# Tuning a nanobody against UPF0251 protein SAMN05444280_11519

The target is the bacterial UPF0251 protein SAMN05444280_11519: MPRPKNSRSIHEPPLFTEFKPVGVAAKSLLQNNLSLDEYEAVRLADLLELSHEEAAGEMEISRSTFSRLVAVARAKITDTLVNGKMLTIGGGNIHFRKNIIRCLDCGYLFKTKINSTLQKCPQCQSNRLQNLAGGFGHGRCCTKI

Starting nanobody, numbered sequentially along the chain: EVQLVESGGGLVQPGGSLTLSCAASGFSRPPLLMAWYRQAPGKKRELVAGIINRGTTTYMDSVKGRFTISRDNAKNSVYLQMNSLRAEDTAVYYCATDRDLSTRLGEPRDDYLWGQGTLVTVSS

Predicted complex (target, then binder):
Amino acid sequence: MPRPKNSRSIHEPPLFTEFKPVGVAAKSLLQNNLSLDEYEAVRLADLLELSHEEAAGEMEISRSTFSRLVAVARAKITDTLVNGKMLTIGGGNIHFRKNIIRCLDCGYLFKTKINSTLQKCPQCQSNRLQNLAGGFGHGRCCTKI
Amino acid sequence: EVQLVESGGGLVQPGGSLTLSCAASGFSRPPLLMAWYRQAPGKKRELVAGIINRGTTTYMDSVKGRFTISRDNAKNSVYLQMNSLRAEDTAVYYCATDRDLSTRLGEPRDDYLWGQGTLVTVSS
């Protein structure tokens, strides 16, 4: 029988979810999609240089699952760069550990507890806030309201 | 407990040099992201330079070519070599790290671990 797919733990959302060659319309580009768990895998293994065992622990998956995940992610990113594609980031069966909030007025980034009520930017007091974790893993964290 | 301690600040003349040090202690593994921020009187704290692991560095535009960030993982320390200092470099310099494996550099965050700061004064 196929194994049930478990939700994978992602530390924080990407700041942007679309990347393309400068000056080229998205409609004229082939696309690769990097799922959020694939994004996290390369962040942990390649930017942070964690061992596959350590990184798998952070994502709450097996080491063998992590190794396959990062191999697929690396191939997609490399293909994107070599062949001049648009890269989109989204999807996957995932949950975020923390909300990351961006102030739309001053750019300040701050973390909140998953169930915290947003009010104002701590830096500039703006109420124009964007929750970068919105639409994923919301309410599935270890903390309930 | 985990802490960051800055040192190396002082009074220096324009065109001079200083090396700032940040010693990290109490961590079960070396912090992966280390950054220097500065705050001049009446201004908000701003990123000066950051390093992720041993390979990825970022500098604010006004310090590129004058400042160099580096780290020594054996000593659990990060350094900021500041050359060709100018009056506008006068500020309290803070070492910072993200305790939860973030790789984000940019605006200061209240969930960073911050040192107490070291004063750099550039004056004749």
């Amino acid at each position: 029988m196929p194994r049930p797919k478990n939700s994978r733990s992602i530390h924080e959302p990407p700041l942007f979810t679309e990347f393309k060659p400068v000056g080229v319309a998205a409609k004229s580009l082939l696309q690769n999609n990097l799922s959020l768990d694939e994004y996290e895998a390369v962040r942990l293994a390649d930017l942070l240089e964690l061992s596959h065992e350590e990184a798998a622990g952070e994502m709450e998956i097996s080491r063998s699952t992590f190794s396959r995940l990062v191999a697929v992610a690396r191939a997609k990113i490399t293909d994107t760069l070599v062949n001049g594609k648009m890269l989109t980031i989204g999807g996957g069966n995932i949950h975020f550990r923390k909300n990351i909030i961006r102030c739309l007025d001053c750019g300040y980034l701050f973390k909140t507890k998953i169930n915290s009520t947003l009010q104002k930017c701590p830096q500039c007091q703006s109420n124009r806030l964007q929750n970068l974790a919105g639409g994923f893993g919301h309410g599935r964290c270890c903390t309930k309201i | 407990e985990v802490q960051l301690v800055e040192s190396g600040g002082g009074l220096v003349q324009p065109g001079g040099s200083l090396t700032l040090s940040c010693a990290a202690s109490g961590f079960s593994r070396p912090p992966l992201l280390m950054a220097w921020y500065r705050q001049a009187p009446g201004k908000k704290r701003e990123l000066v330079a950051g390093i992720i692991n041993r390979g990825t560095t970022t500098y604010m535009d006004s310090v590129k070519g004058r400042f160099t960030i580096s780290r020594d993982n054996a000593k659990n320390s990060v350094y900021l070599q500041m050359n060709s200092l100018r009056a506008e470099d006068t500020a309290v310099y803070y070492c910072a790290t993200d305790r939860d494996l973030s790789t984000r550099l940019g605006e200061p965050r209240d969930d960073y671990l911050w040192g107490q700061g070291t004063l750099v004064t550039v004056s004749s």

All structures and mutation effects here are computed predictions, not measurements.

## Design 1

With R29Y and D100G, predicted binding is weaker than in the starting nanobody, which remains the working design. Binder R29 originally pairs with target E58, and D100 with target K98 and K111. Removing those charges plausibly hurts, but the variant cannot be placed reliably on the target.

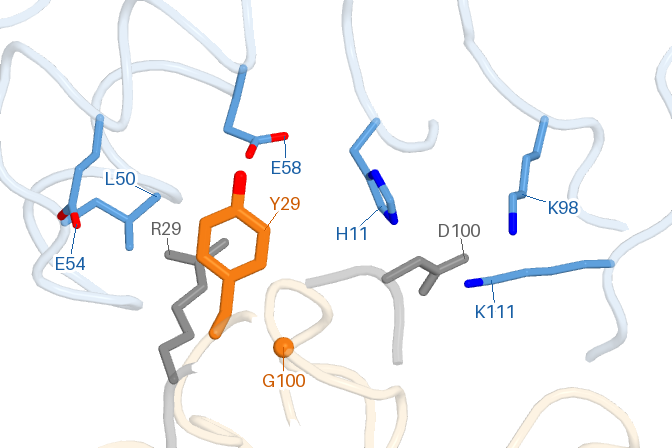
R29Y and D100G on the earlier pose near target H11, E58, K98 and K111, with old side chains gray, new ones orange and target residues blue. These views use one predicted model apiece and draw its polar contacts as dashes; the text counts only contacts that most of the models share.

## Design 2

In silico, affinity declines with N53F and L101S. In the working design, N53 hydrogen-bonds to the backbone of target L48, and L101 rests against target E58. Phenylalanine lacks the polar group and serine offers less packing surface, so either could be responsible. The variant's own pose is uncertain.

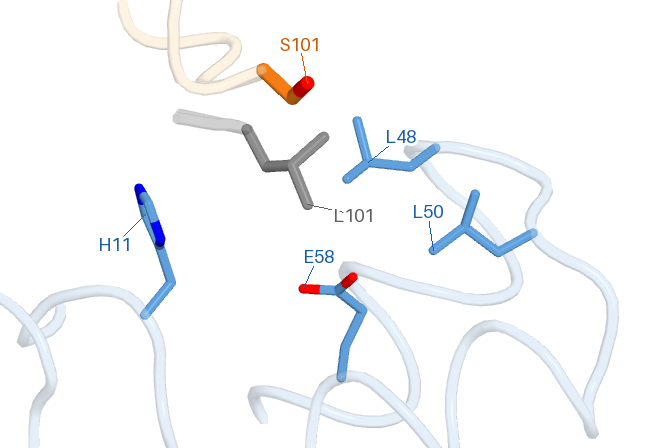
L101S near target H11, L48, L50 and E58.

## Design 3

Engineered into the working design, R29L, E107H and D111Q are predicted to loosen binding. They remove charges that pair binder R29 with target E58 and binder D111 with target K111, and alter the residue against target Y108. No dependable pose emerges, so lost salt bridges are only a likely explanation.

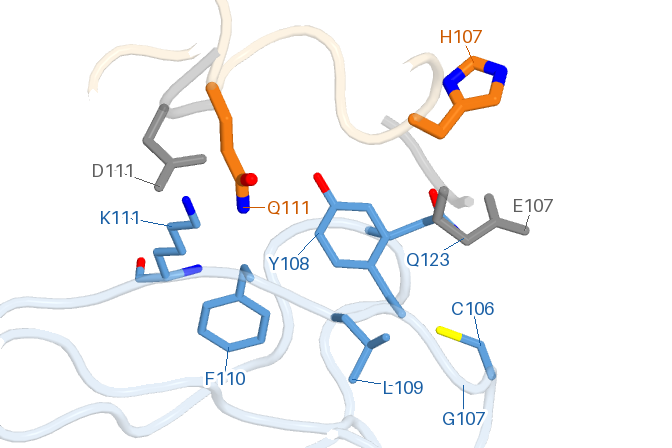
E107H and D111Q near target Y108, L109, F110 and K111.

## Design 4

In the P30R, S102G and E107I variant, modelled binding is stronger, making this the working design. Binder I107 packs against target Y108 as the glutamate did, and a nonpolar side chain may suit that ring better. G102 gives up serine's hydrogen bond to target E12, while position 30 has no stable contact before or after. No one mutation can take the credit.

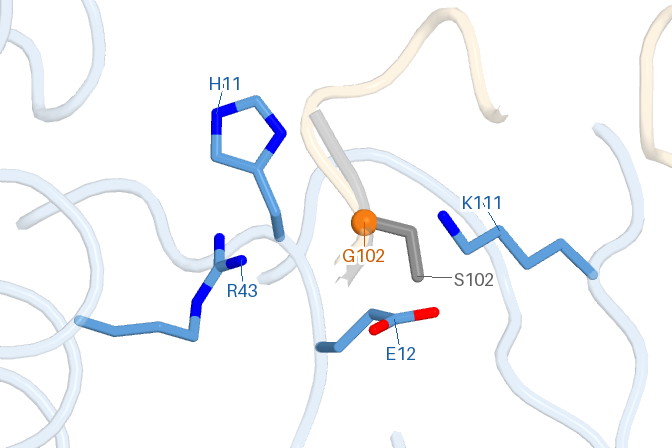
S102G near target H11, E12, R43 and K111.

## Design 5

Computed affinity improves with R109S and D110P, and both carry forward. Binder R109 pairs with target E12 but sits near the positive K111. Serine packs against that lysine instead, plausibly relieving repulsion. P110 loses the aspartate's backbone hydrogen bond to target Y108. Meanwhile, binder I107 trades target Y108 for L15, and binder R104 gains a hydrogen bond to target Y39.

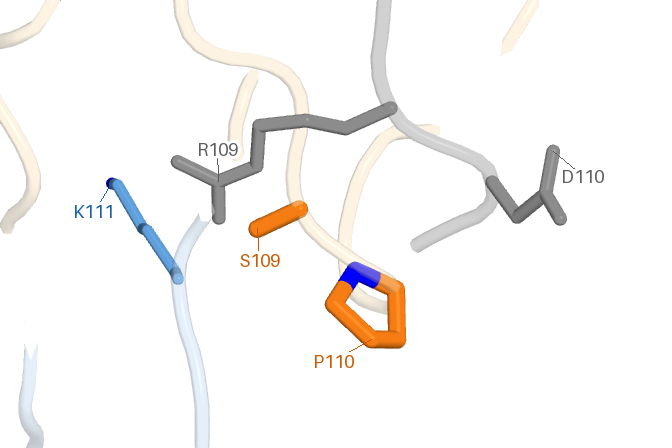
R109S and D110P near target K111, with the old binder laid onto the new pose.

## Design 6

Adding R54Y and L101H to the working design loosens predicted binding. Y54 cannot keep arginine's salt bridge to target E49. H101 only grazes target L48, losing leucine's packing on E58 and backbone hydrogen bond to R43. Either loss could account for the drop.

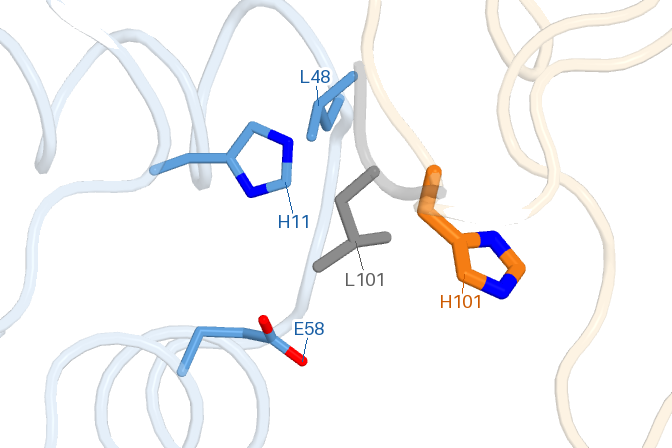
L101H near target H11, L48 and E58.

## Design 7

With L33A and R99E, binding is predicted to be stronger, and both join the working design. A33 only brushes target L48, and position 99 has no lasting contact either way, so direct contacts explain little. The benefit may be indirect: binder D98 gains a salt bridge to target K98, and R104 a backbone hydrogen bond to target K111.

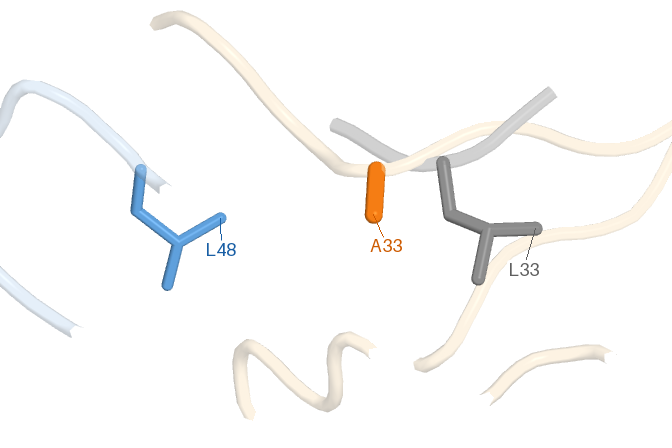
L33A beside target L48.

## Design 8

In silico, the I52T and R104G variant's affinity falls far below the working design's, and no reliable pose remains. Binder I52 normally packs against target L47. R104 pairs with target E12, lies against L15 and I100, and hydrogen-bonds with P13, Y39 and K111. Removing such a connected side chain probably costs a lot, though the more polar T52 may contribute.

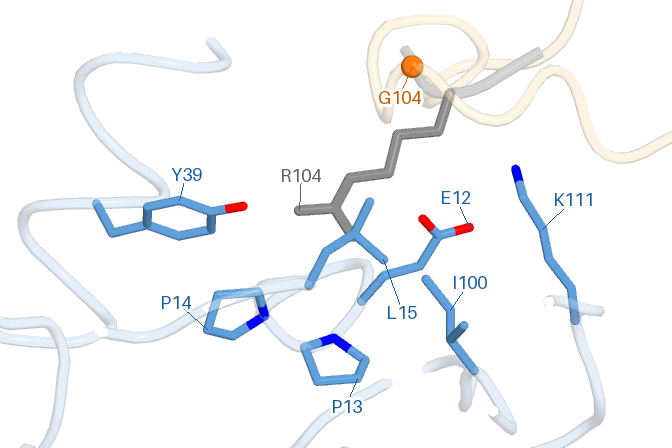
R104G on the earlier pose, among target E12, P13, L15, Y39, I100 and K111.

## Design 9

Built into the working design, I52K and L101Y greatly loosen modelled binding. K52 puts a charge beside the hydrophobic target L47 and hardly contacts it. Y101 only skims target H11, L48 and E58, without leucine's backbone hydrogen bond to R43. This design alone cannot separate the effects.

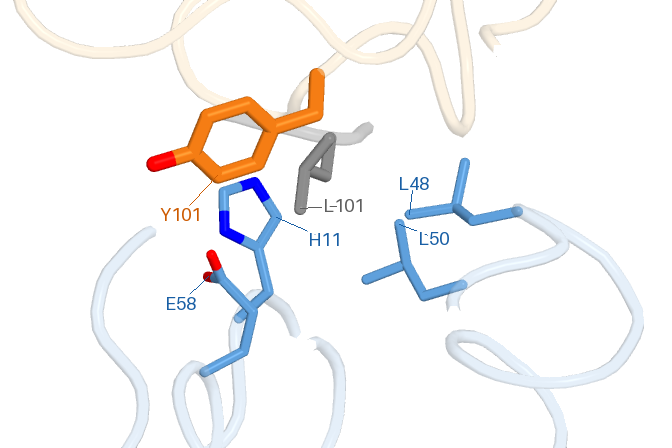
L101Y near target H11, L48, L50 and E58.

## Design 10

In the R104G and P108G variant, predicted binding is weaker than in the working design. G108 keeps the backbone pairing with target K111 and extends it to L109, but G104 holds none of arginine's contacts. The added backbone bonding apparently cannot replace them.

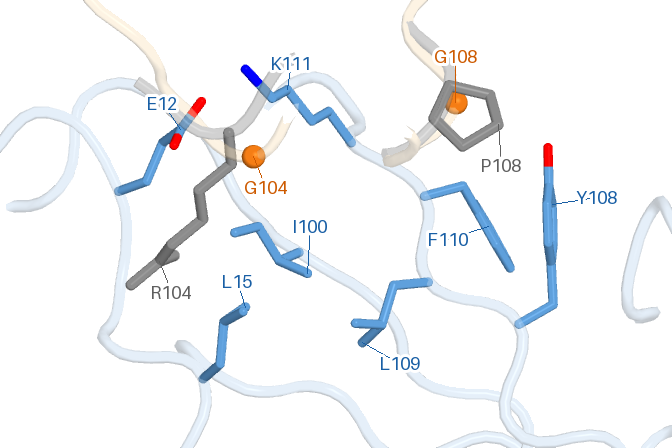
R104G and P108G near target E12, L15, L109 and K111.

## Design 11

Computed affinity declines with I52P and R104N. P52 loses the packing against target L47. N104 retains the backbone hydrogen bond to target K111 but not the contacts with E12, P13, L15, Y39 or I100, presumably because asparagine lacks arginine's reach and charge.

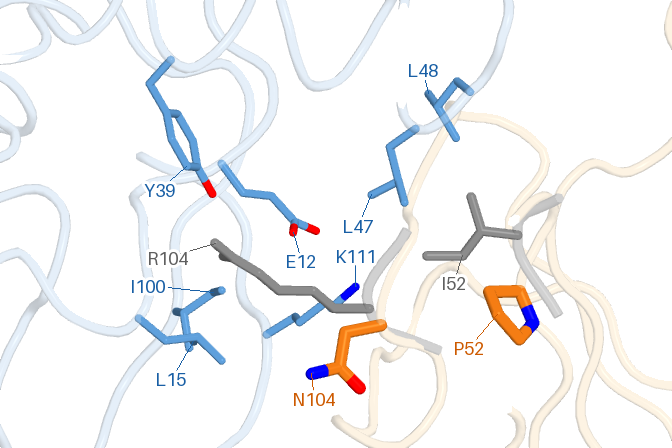
I52P and R104N near target E12, L15, Y39, L47 and K111.

## Design 12

Introducing T56V, I107Y and S109R is predicted to loosen binding, and the pose shifts. Binder I107 nestles among target L15, L109, F110 and K111, whereas tyrosine lies against Y108. R109 again brings positive charge near target K111, and V56 loses a faint contact with target L47. Lost packing and repulsion are both plausible causes.

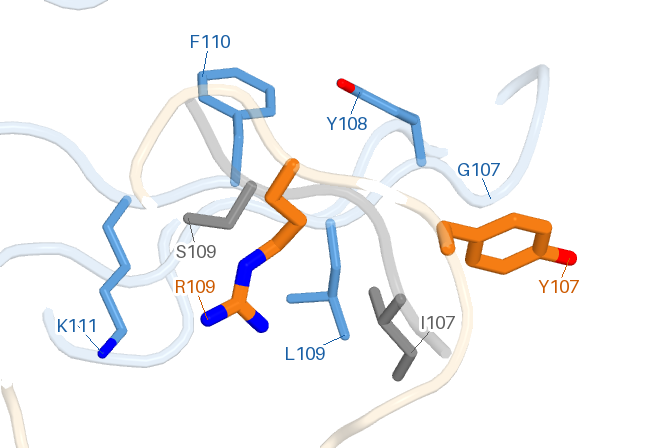
I107Y and S109R near target Y108, L109, F110 and K111, with the old binder laid onto the new pose.

## Design 13

With the reversions A33L and I107E, modelled binding is far weaker than in the working design. E107 leaves isoleucine's hydrophobic site for target Y108, as might be expected of a charged residue, and L33 makes no stable contact. Binder D98 also loses its salt bridge to target K98, and R104 its hydrogen bonds to target Y39 and K111.

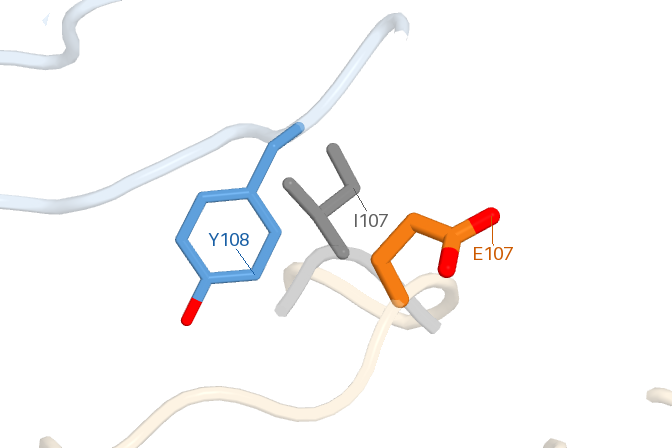
I107E beside target Y108, with the old binder laid onto the new pose.

## Design 14

In silico, affinity drops sharply with A33Y and R104G. Arginine's network shrinks to a glancing contact between G104 and target K111, while Y33 finds no steady partner despite its size. Binder T103 also comes off target L48. Losing R104 again looks costly, though bulk at 33 may add to it.

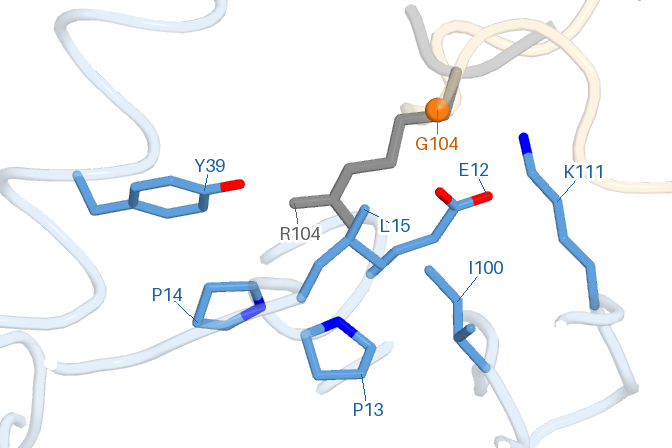
R104G near target E12, P13, L15, Y39, I100 and K111.

## Design 15

Engineered into the working design, P31L and L101Y tighten predicted binding, and both are kept. Y101 preserves the backbone hydrogen bond to target R43 and the packing on L48 and E58, and also reaches L50. L31 loses proline's light contacts, and binder R104 lets go of target Y39 and I100.

The broader aromatic surface may help. Since design 9 also contains Y101, either I52K is the problem there or tyrosine needs L31 to settle in.

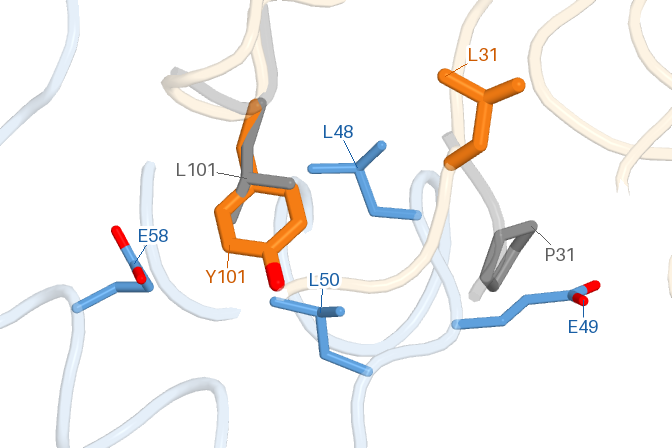
P31L and L101Y near target L48, E49, L50 and E58.

## Design 16

In the D100L and I107F variant, binding is predicted to be far weaker than in the new working design. L100 loses aspartate's salt bridge to target K98 and backbone hydrogen bond to H11. F107 stays near isoleucine's site, exchanging target F110 for I100, so the missing aspartate seems the likelier cause.

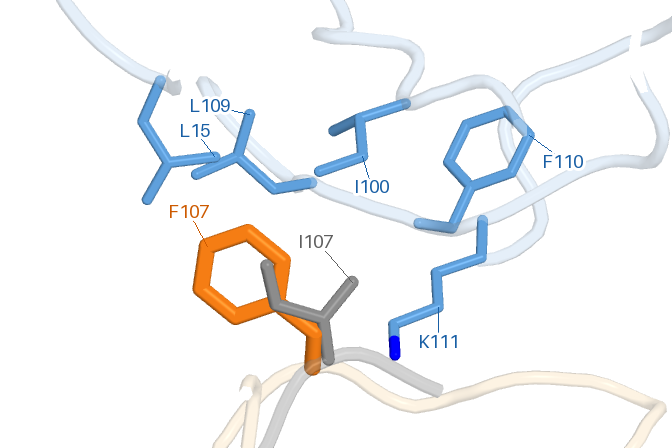
I107F among target L15, I100, L109, F110 and K111.

## Design 17

Computed affinity falls steeply with I52V and D100I. V52 still packs against target L47, but the new isoleucine makes only slight contact with target H11 and cannot pair with K98. Because I52V is conservative, suspicion again falls on losing binder D100.

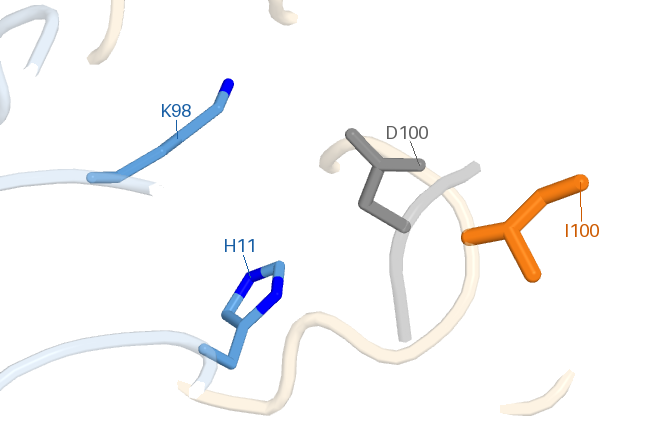
D100I near target H11 and K98.

## Design 18

Together, D100G, I107L and P108G greatly loosen modelled binding. G100 loses the bonds to target H11 and K98. L107 gains target I100 but misses L15 and F110, while G108 pairs with the backbone of target L109 and K111. Binder D98 picks up a salt bridge to target K111, apparently without making up for the losses.

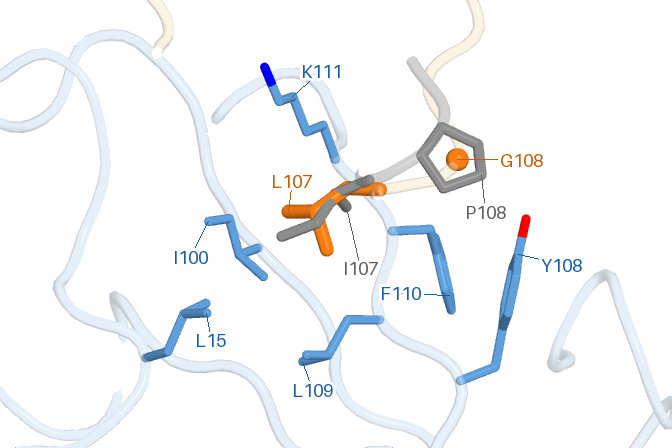
I107L and P108G near target L15, I100, L109, F110 and K111.

## What this target wants from a binder

Design 15 is the best overall, with a confidently modelled interface and far better predicted binding than the start. It carries P30R, P31L, L33A, R99E, L101Y, S102G, E107I, R109S and D110P.

Final sequence: EVQLVESGGGLVQPGGSLTLSCAASGFSRRLLAMAWYRQAPGKKRELVAGIINRGTTTYMDSVKGRFTISRDNAKNSVYLQMNSLRAEDTAVYYCATDEDYGTRLGIPSPDYLWGQGTLVTVSS

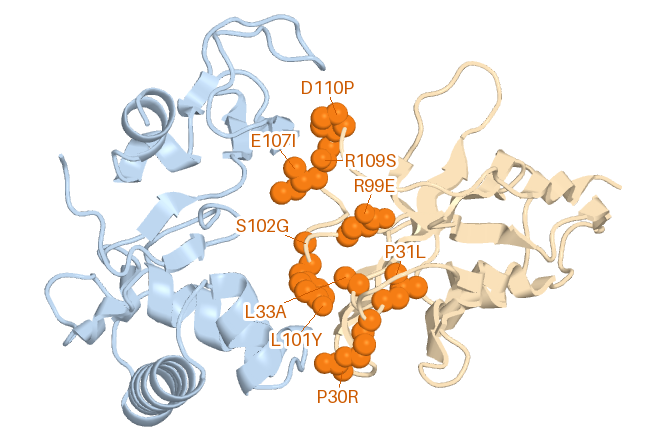
The final complex, with the target pale blue, the binder pale orange and mutated side chains as orange spheres.

The predictions favor an interface carried mainly by CDR3, although no mutation is tested alone, so each preference is an inference. They favor aspartate at binder position 100, facing target H11 and K98, and a long, positive arginine at 104, reaching target E12, P13 and L15. Every design replacing either fares worse.

Nonpolar packing accompanies those charges. Isoleucine at binder 107 suits target L15, L109 and F110, and isoleucine at 52 suits target L47. Leucine or, in a suitable background, tyrosine at 101 covers target L48, alongside binder L32 and T103. Binder P108 supplies backbone pairing with target K111, next to a small, neutral S109. In CDR1, R29 and R30 complement the acidic target residues E58 and E54.

The predictions argue against charged residues at binder 52 or 107, positive charge at 109 beside target K111, bulk at 33, and above all giving up D100 or R104.